The target is acyl-homoserine-lactone synthase from Tepidicaulis.

Target sequence: MLDYVTRGLHLIPGSPLDEYHQLRYKLYIEQEGWDVPHIDGREYDQFDTPKASYLLCRNDETGRVIGGVRILRTTDPYMLKDIWPDMLDIPAPEAEDIWEGSRFHADPGLAPEDRRKALQELSAGLYELTYRFGVNKLFFVMPPRLAKSWFDSGLPFEMLGSEKHFNTGPAVAGWLLCTLEARELAHAFYGRTPEIHGLEEALEAAA

Starting nanobody, numbered sequentially along the chain: DVQLVESGGGLVQPGGSLRLSCAASESILSLHTVAWYRQGPGEQRELVAVINTAGKLGYADSVKGRFTISRDNAKNMVYLLMSNLRPEDTAVYYCNRVGQEPWGQGTQVTVSS

In silico complex, binder last:
Amino acid sequence: MLDYVTRGLHLIPGSPLDEYHQLRYKLYIEQEGWDVPHIDGREYDQFDTPKASYLLCRNDETGRVIGGVRILRTTDPYMLKDIWPDMLDIPAPEAEDIWEGSRFHADPGLAPEDRRKALQELSAGLYELTYRFGVNKLFFVMPPRLAKSWFDSGLPFEMLGSEKHFNTGPAVAGWLLCTLEARELAHAFYGRTPEIHGLEEALEAAA
Amino acid sequence: DVQLVESGGGLVQPGGSLRLSCAASESILSLHTVAWYRQGPGEQRELVAVINTAGKLGYADSVKGRFTISRDNAKNMVYLLMSNLRPEDTAVYYCNRVGQEPWGQGTQVTVSS
């Protein structure tokens, strides 16, 4: 079950968005040991503002958030441009049809097959979301193994620079090519068209 | 350099079956995501079925449960087994490596009484 959350209220305890920040803490602070801001078992940074939007995956039976991704518009401040502009072989994009994704993950406490299912649902949801908003490209800074996973899946993807090394490990910049075919492939591998709660409301507000 | 050639189309009655074949000129099909597409009269080309490099399968909703994609790496072939065919499955069927051009000539499937 997917939720698209816009104009998030990060200060509402127990909300789906609050659960997502707790999952980010569980992965990035507890498991990976990143030296990034966190408070009260929640991880967030300067990009977690009302301008951010989020695609969240919830367990169908419990309603608990089990994964998600943060989405920033490249016409607003975003991570790659403000933090790592040197990762690109091109100027950092600023366009209504180009977004940035970050903090893409599933709950590290899930069994491997359940984690895989959550990530597949999120991926299918990303291609549905970008299609519905007329977004042509979705940026990520990602580990090389995630880039390889996208290539192996056959989903269209393009590198935008060489691999760089950071305290958090190696990373590469690239974008997902959000074509109609890419959407069809992602839905075919997932096994259905994903339902995204809050999508129609968000589309009406953007119009 | 690599050519993909579709075959196995024909005229079939509703409820019938056909097996389409996709042959490559070189042994490279296991290195690429390969898909079957179709284009009906006056329609845009649409995805039908896909097999990725890890062997994971995917299907369009309209054919799920009726069609089966498979790959034989030893023969350098990809197949589409079509069962319980319907008039709306009438189209030219193409195989290709995802994201690649050019397209082959395709193979015509016609489902009619």

All structures and changes in binding described here are computational predictions, unconfirmed by measurement.

Once Asn52His and Val98Ile are introduced, the nanobody becomes a weaker binder by prediction. In the parent, the best design so far, Asn52 of CDR2 packs against the target's Ser153 and Phe189, and Val98 of CDR3 against its Leu185. Both replacements are larger and may crowd these contacts, but the candidate has no reliable pose to check.

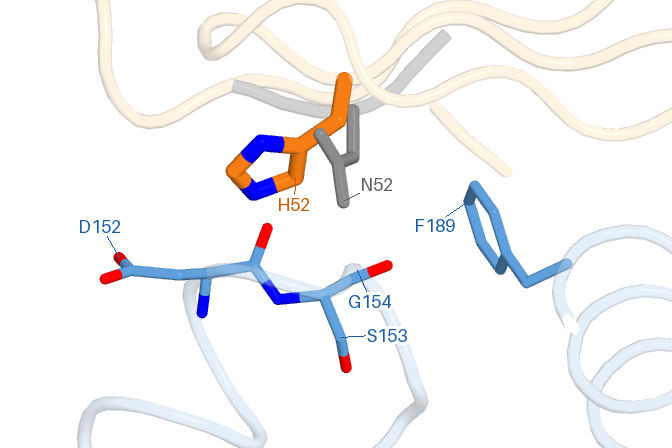
Asn52His overlaid on the parent's pose near Ser153 and Phe189, with the old side chain gray, the new one orange and target residues blue. Only one of the repeated predictions is pictured each time, with dashes for its possible hydrogen bonds; the text counts only contacts that most of the models share.

His32Tyr with Leu57Glu leaves the nanobody a weaker predicted binder. His32 in CDR1 has no stable contact, while Leu57 in CDR2 grazes the target's Phe189. A carboxylate is a poor partner for a phenyl ring, though the placement is too uncertain to blame either edit.

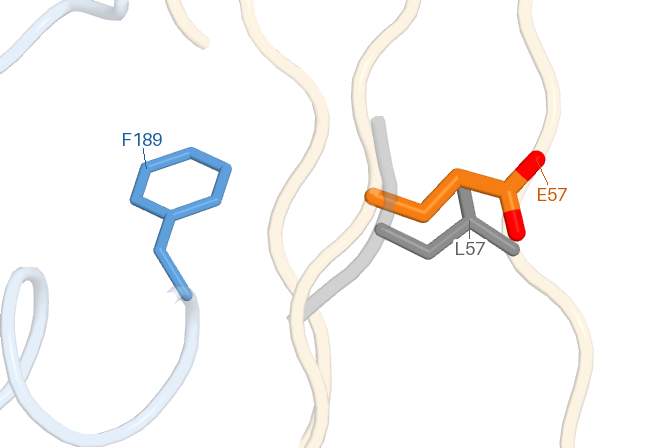
Leu57Glu beside the target's Phe189.

Against the parent, Asn52Ser and Thr53Gly are predicted to give a poorer binder. Thr53 in CDR2 hydrogen-bonds to the backbone of the target's Asp152. Glycine removes that side chain, and serine shortens the reach of position 52. No dependable pose emerges, perhaps because both footholds are weakened together.

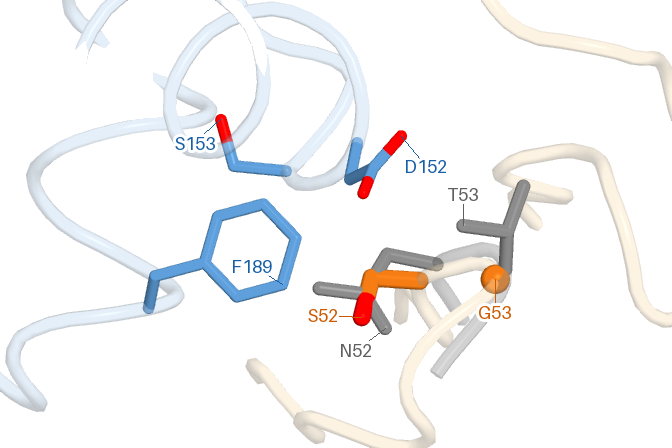
Asn52Ser and Thr53Gly near the target's Asp152, Ser153 and Phe189.

With Thr53His and Gly58Leu applied, binding is presumably reduced. Histidine puts a ring where threonine bonds to Asp152, and leucine adds bulk where CDR2 skims the target's helical Ala188 and Phe189. Either could obstruct a close approach, although the new contacts are unresolved.

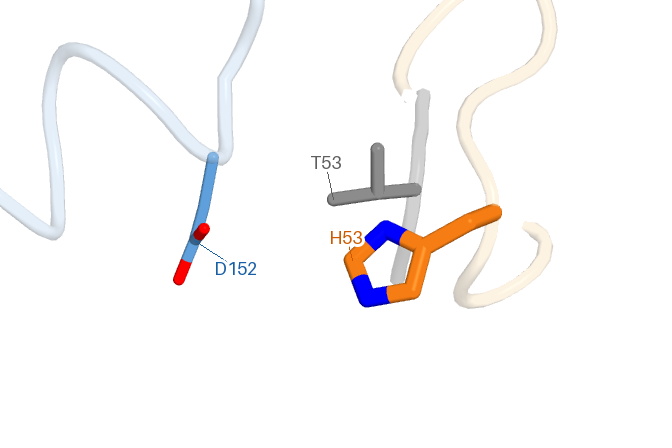
Thr53His overlaid on the parent's pose beside the target's Asp152.

The Thr53Ser and Gly58Leu candidate underperforms the parent in predicted binding. Serine keeps a hydroxyl that could still reach Asp152, yet the pose is again uncertain. Suspicion falls on the leucine shared with the previous candidate, though threonine's methyl group may also matter.

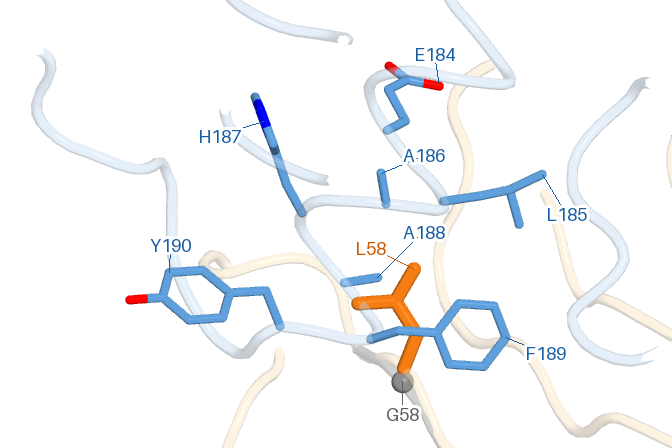
Gly58Leu overlaid on the parent's pose along target residues Glu184 to Tyr190.

Once Leu57Ala and Gly58Ser are introduced, the nanobody is expected to bind more weakly. Both parent residues lie lightly against the target's Phe189, and such faint contacts explain little. With no firm pose, it remains only a possibility that position 58 needs glycine's small size or backbone freedom.

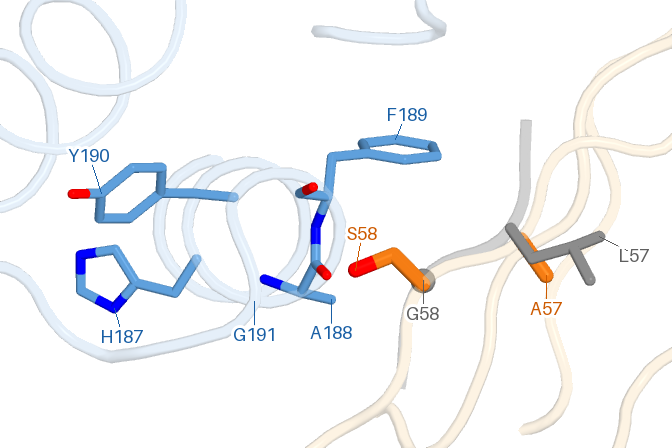
Leu57Ala and Gly58Ser overlaid on the parent's pose near the target's Ala188 and Phe189.

Asn52His with Gly58Pro leaves a weaker binder in the prediction. Histidine again replaces the amide lying against Ser153 and Phe189, while proline restricts the backbone beside Ala188 and removes its NH donor. Either change might distort CDR2, and the candidate cannot be placed with confidence.

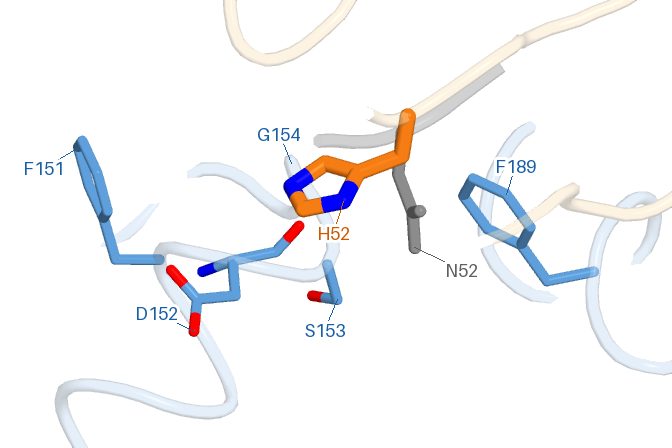
Asn52His overlaid on the parent's pose near the target's Asp152, Ser153 and Phe189.

Against the parent, Lys56Pro and Gly58Leu are predicted to leave a poorer binder. Lys56 in CDR2 packs on the target's Phe189, and proline lacks its long, flexible reach. The pose is unsettled, and because Leu58 also appears in earlier weaker candidates, the proline's share is unclear.

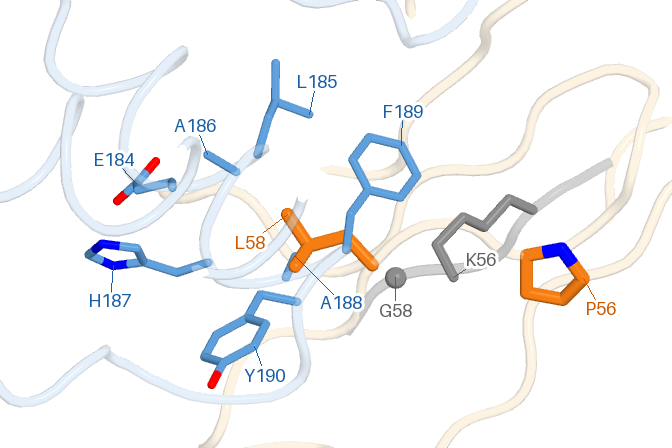
Lys56Pro and Gly58Leu overlaid on the parent's pose along target residues Glu184 to Tyr190.

With Val50Asp and Val98Ile applied, binding is presumably diminished. Val50 in CDR2 rests on the target's Leu185 and Phe189, and Val98 shares Leu185. Burying a charge in this hydrophobic patch would cost aspartate its water without offering a partner. That is a plausible cause, but no trustworthy pose supports it.

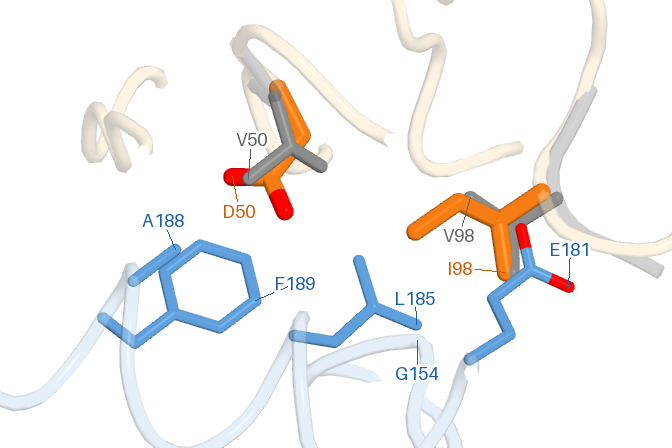
Val50Asp and Val98Ile overlaid on the parent's pose near the target's Leu185 and Phe189.

The Val50Tyr and Lys56Thr candidate falls below the parent in computed binding, with no clear pose. Both edits alter residues that pack on the target's Phe189. Tyrosine may be too large for valine's place, and threonine too short for lysine's. Taken with the aspartate result, this suggests that position 50 prefers a compact, nonpolar side chain.

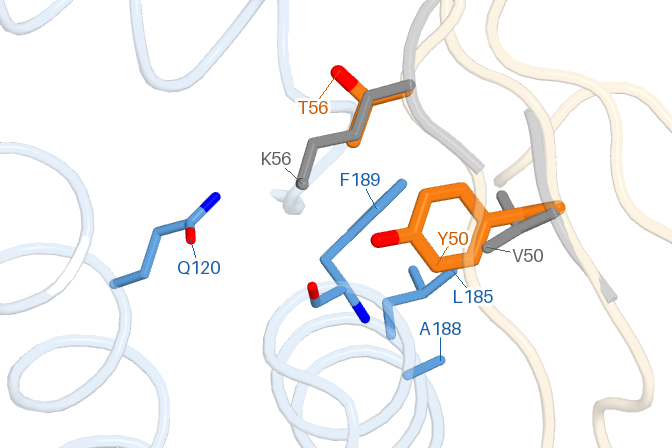
Val50Tyr and Lys56Thr overlaid on the parent's pose near the target's Leu185 and Phe189.

Once Leu57Thr and Gly99Tyr are introduced, the nanobody becomes a weaker predicted binder. Leu57 only brushes the target's Phe189, as Gly99 in CDR3 does its Glu181. An aromatic ring may not fit where glycine sits, but the new contacts cannot be established.

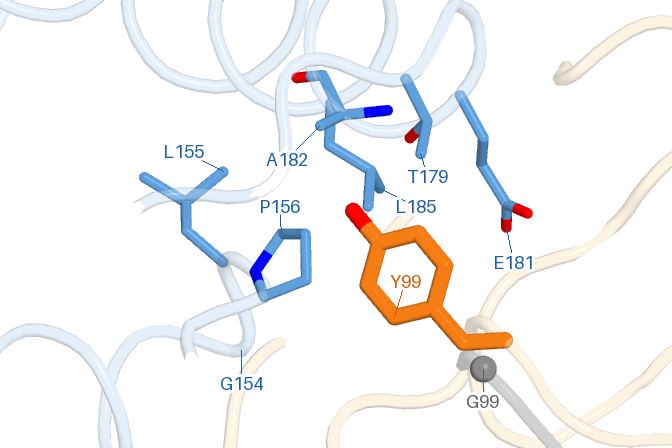
Gly99Tyr near the target's Glu181, Ala182 and Leu185.

Leu57Ile with Gly58Ile leaves the nanobody a poorer binder by prediction, without a settled pose. The first edit preserves size and hydrophobicity beside Phe189, whereas the second adds a branched side chain beside Ala188. Position 58 is the likelier problem, since every replacement there so far accompanies a decline.

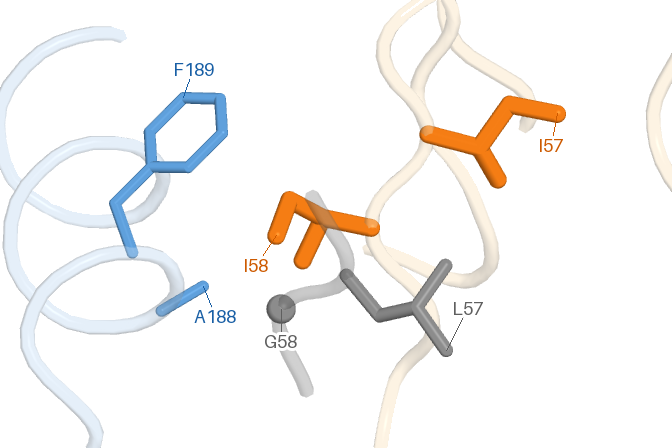
Leu57Ile and Gly58Ile beside the target's Ala188 and Phe189.

Against the parent, Tyr59Phe and Val98Pro are predicted to give a better binder. Tyr59 in CDR2 hardly reaches the target's Ala188, whereas Phe59 forms a backbone-to-backbone hydrogen bond with it. Since the ring does not make that bond, any effect of removing the hydroxyl is presumably indirect. Pro98 retains valine's packing on Leu185 and may stiffen CDR3 while staying compact. The contributions cannot be separated, and both edits enter the parent.

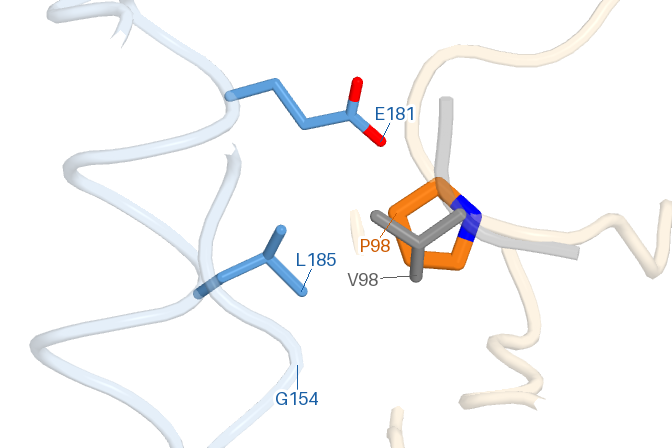
Val98Pro near the target's Gly154, Glu181 and Leu185.

With Asn52Trp and Gly58Trp applied, binding is presumably greatly reduced. The largest side chain now replaces both a small amide against Ser153 and Phe189 and a glycine close to the target helix. No credible pose results, consistent with too little room along this face of CDR2.

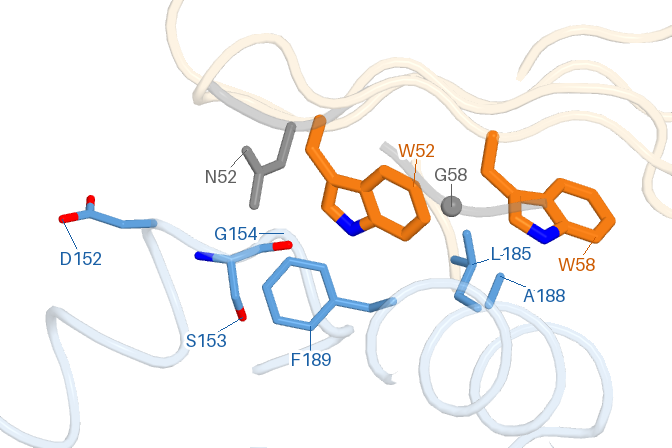
Asn52Trp and Gly58Trp near the target's Ser153, Ala188 and Phe189.

The Ala54Lys and Lys56Arg candidate outperforms the parent in predicted binding. Ala54 in CDR2 has no lasting contact, but Lys54 packs against the target's Asp152 and forms a salt bridge with it. Position 56 trades packing on Phe189 for packing on the target's Arg116. Both new side chains approach like charges, Lys54 near the target's Lys148 and Arg56 near Arg116. The salt bridge may outweigh that repulsion, and arginines can stack despite their charge. Neither edit is tested alone, and both are carried forward.

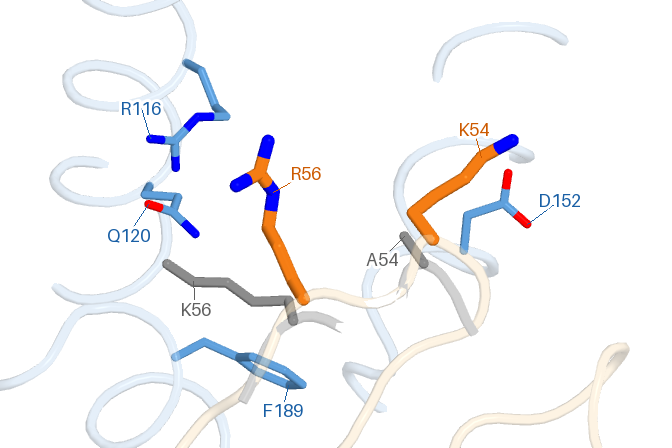
Ala54Lys and Lys56Arg near the target's Arg116, Gln120, Asp152 and Phe189.

Once Asn52Tyr and Thr53Lys are introduced, the nanobody becomes a much weaker binder by prediction. In the current parent, Asn52 hydrogen-bonds to the backbone of the target's Asp152 and Ser153. Tyr52 bonds instead to the backbone of Leu185 and Phe189, keeping the packing on Phe189 but losing that on Ser153. Lys53 exchanges threonine's bond to Asp152 for one to the Phe151 backbone and packs on Gly154.

Elsewhere in the binder, Arg56 gains a bond to the Phe189 backbone and Lys54 is no longer near Lys148, but Thr33 loses Gly154 and Val50 loses Phe189. The longer side chains seem to shift the interface, so that the new hydrogen bonds come at the expense of established packing.

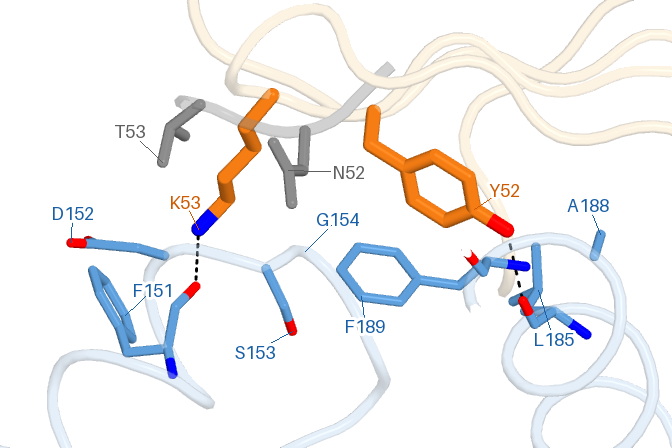
Asn52Tyr and Thr53Lys near target residues Phe151 to Gly154, Leu185 and Phe189.

The best design overall carries Ala54Lys, Lys56Arg, Tyr59Phe and Val98Pro. It is predicted to bind far better than the starting nanobody, with moderate confidence in the interface. Its model shows a backbone hydrogen bond from Gly99 to the target's Glu181, while the Phe59 bond seen earlier is not among its main contacts.

Final sequence: DVQLVESGGGLVQPGGSLRLSCAASESILSLHTVAWYRQGPGEQRELVAVINTKGRLGFADSVKGRFTISRDNAKNMVYLLMSNLRPEDTAVYYCNRPGQEPWGQGTQVTVSS

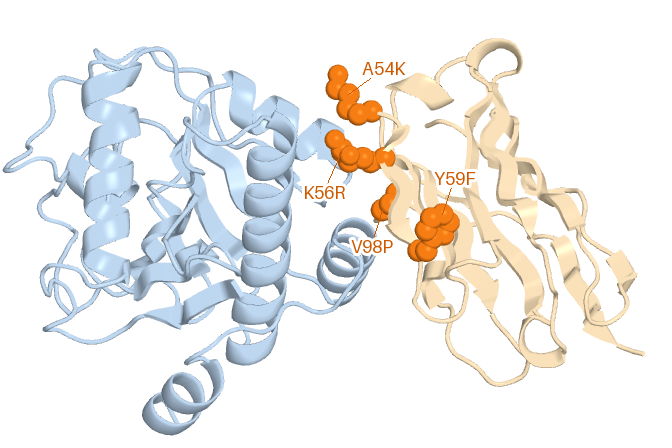
The final complex, with the target pale blue, the binder pale orange and the side chains that differ from the start shown as orange spheres.

The predictions favor a binder that covers the target's helical Leu185 and Phe189 with modest nonpolar side chains: Leu47 in the framework, Val50 and Pro98. Beside this patch, they favor the short polar Asn52 and Thr53 for bonding to the backbone around Asp152 and Ser153, and long basic residues at 54 and 56 for reaching Asp152 and Arg116. Support comes from the binder's Tyr37, bonded to Glu181, its Lys64, bonded to the Gly191 backbone, and its Thr33, packed on Gly154. Like Leu47, these are never varied.

The predictions also favor keeping Phe59, Leu57 and the glycines at 58 and 99. They argue against charge or bulk at 50, and against either enlarging or trimming 52 and 53. Because every edit is made in a pair, these preferences are inferences, best supported at 52, 53, 57 and 58, where several different replacements all accompany weaker predicted binding.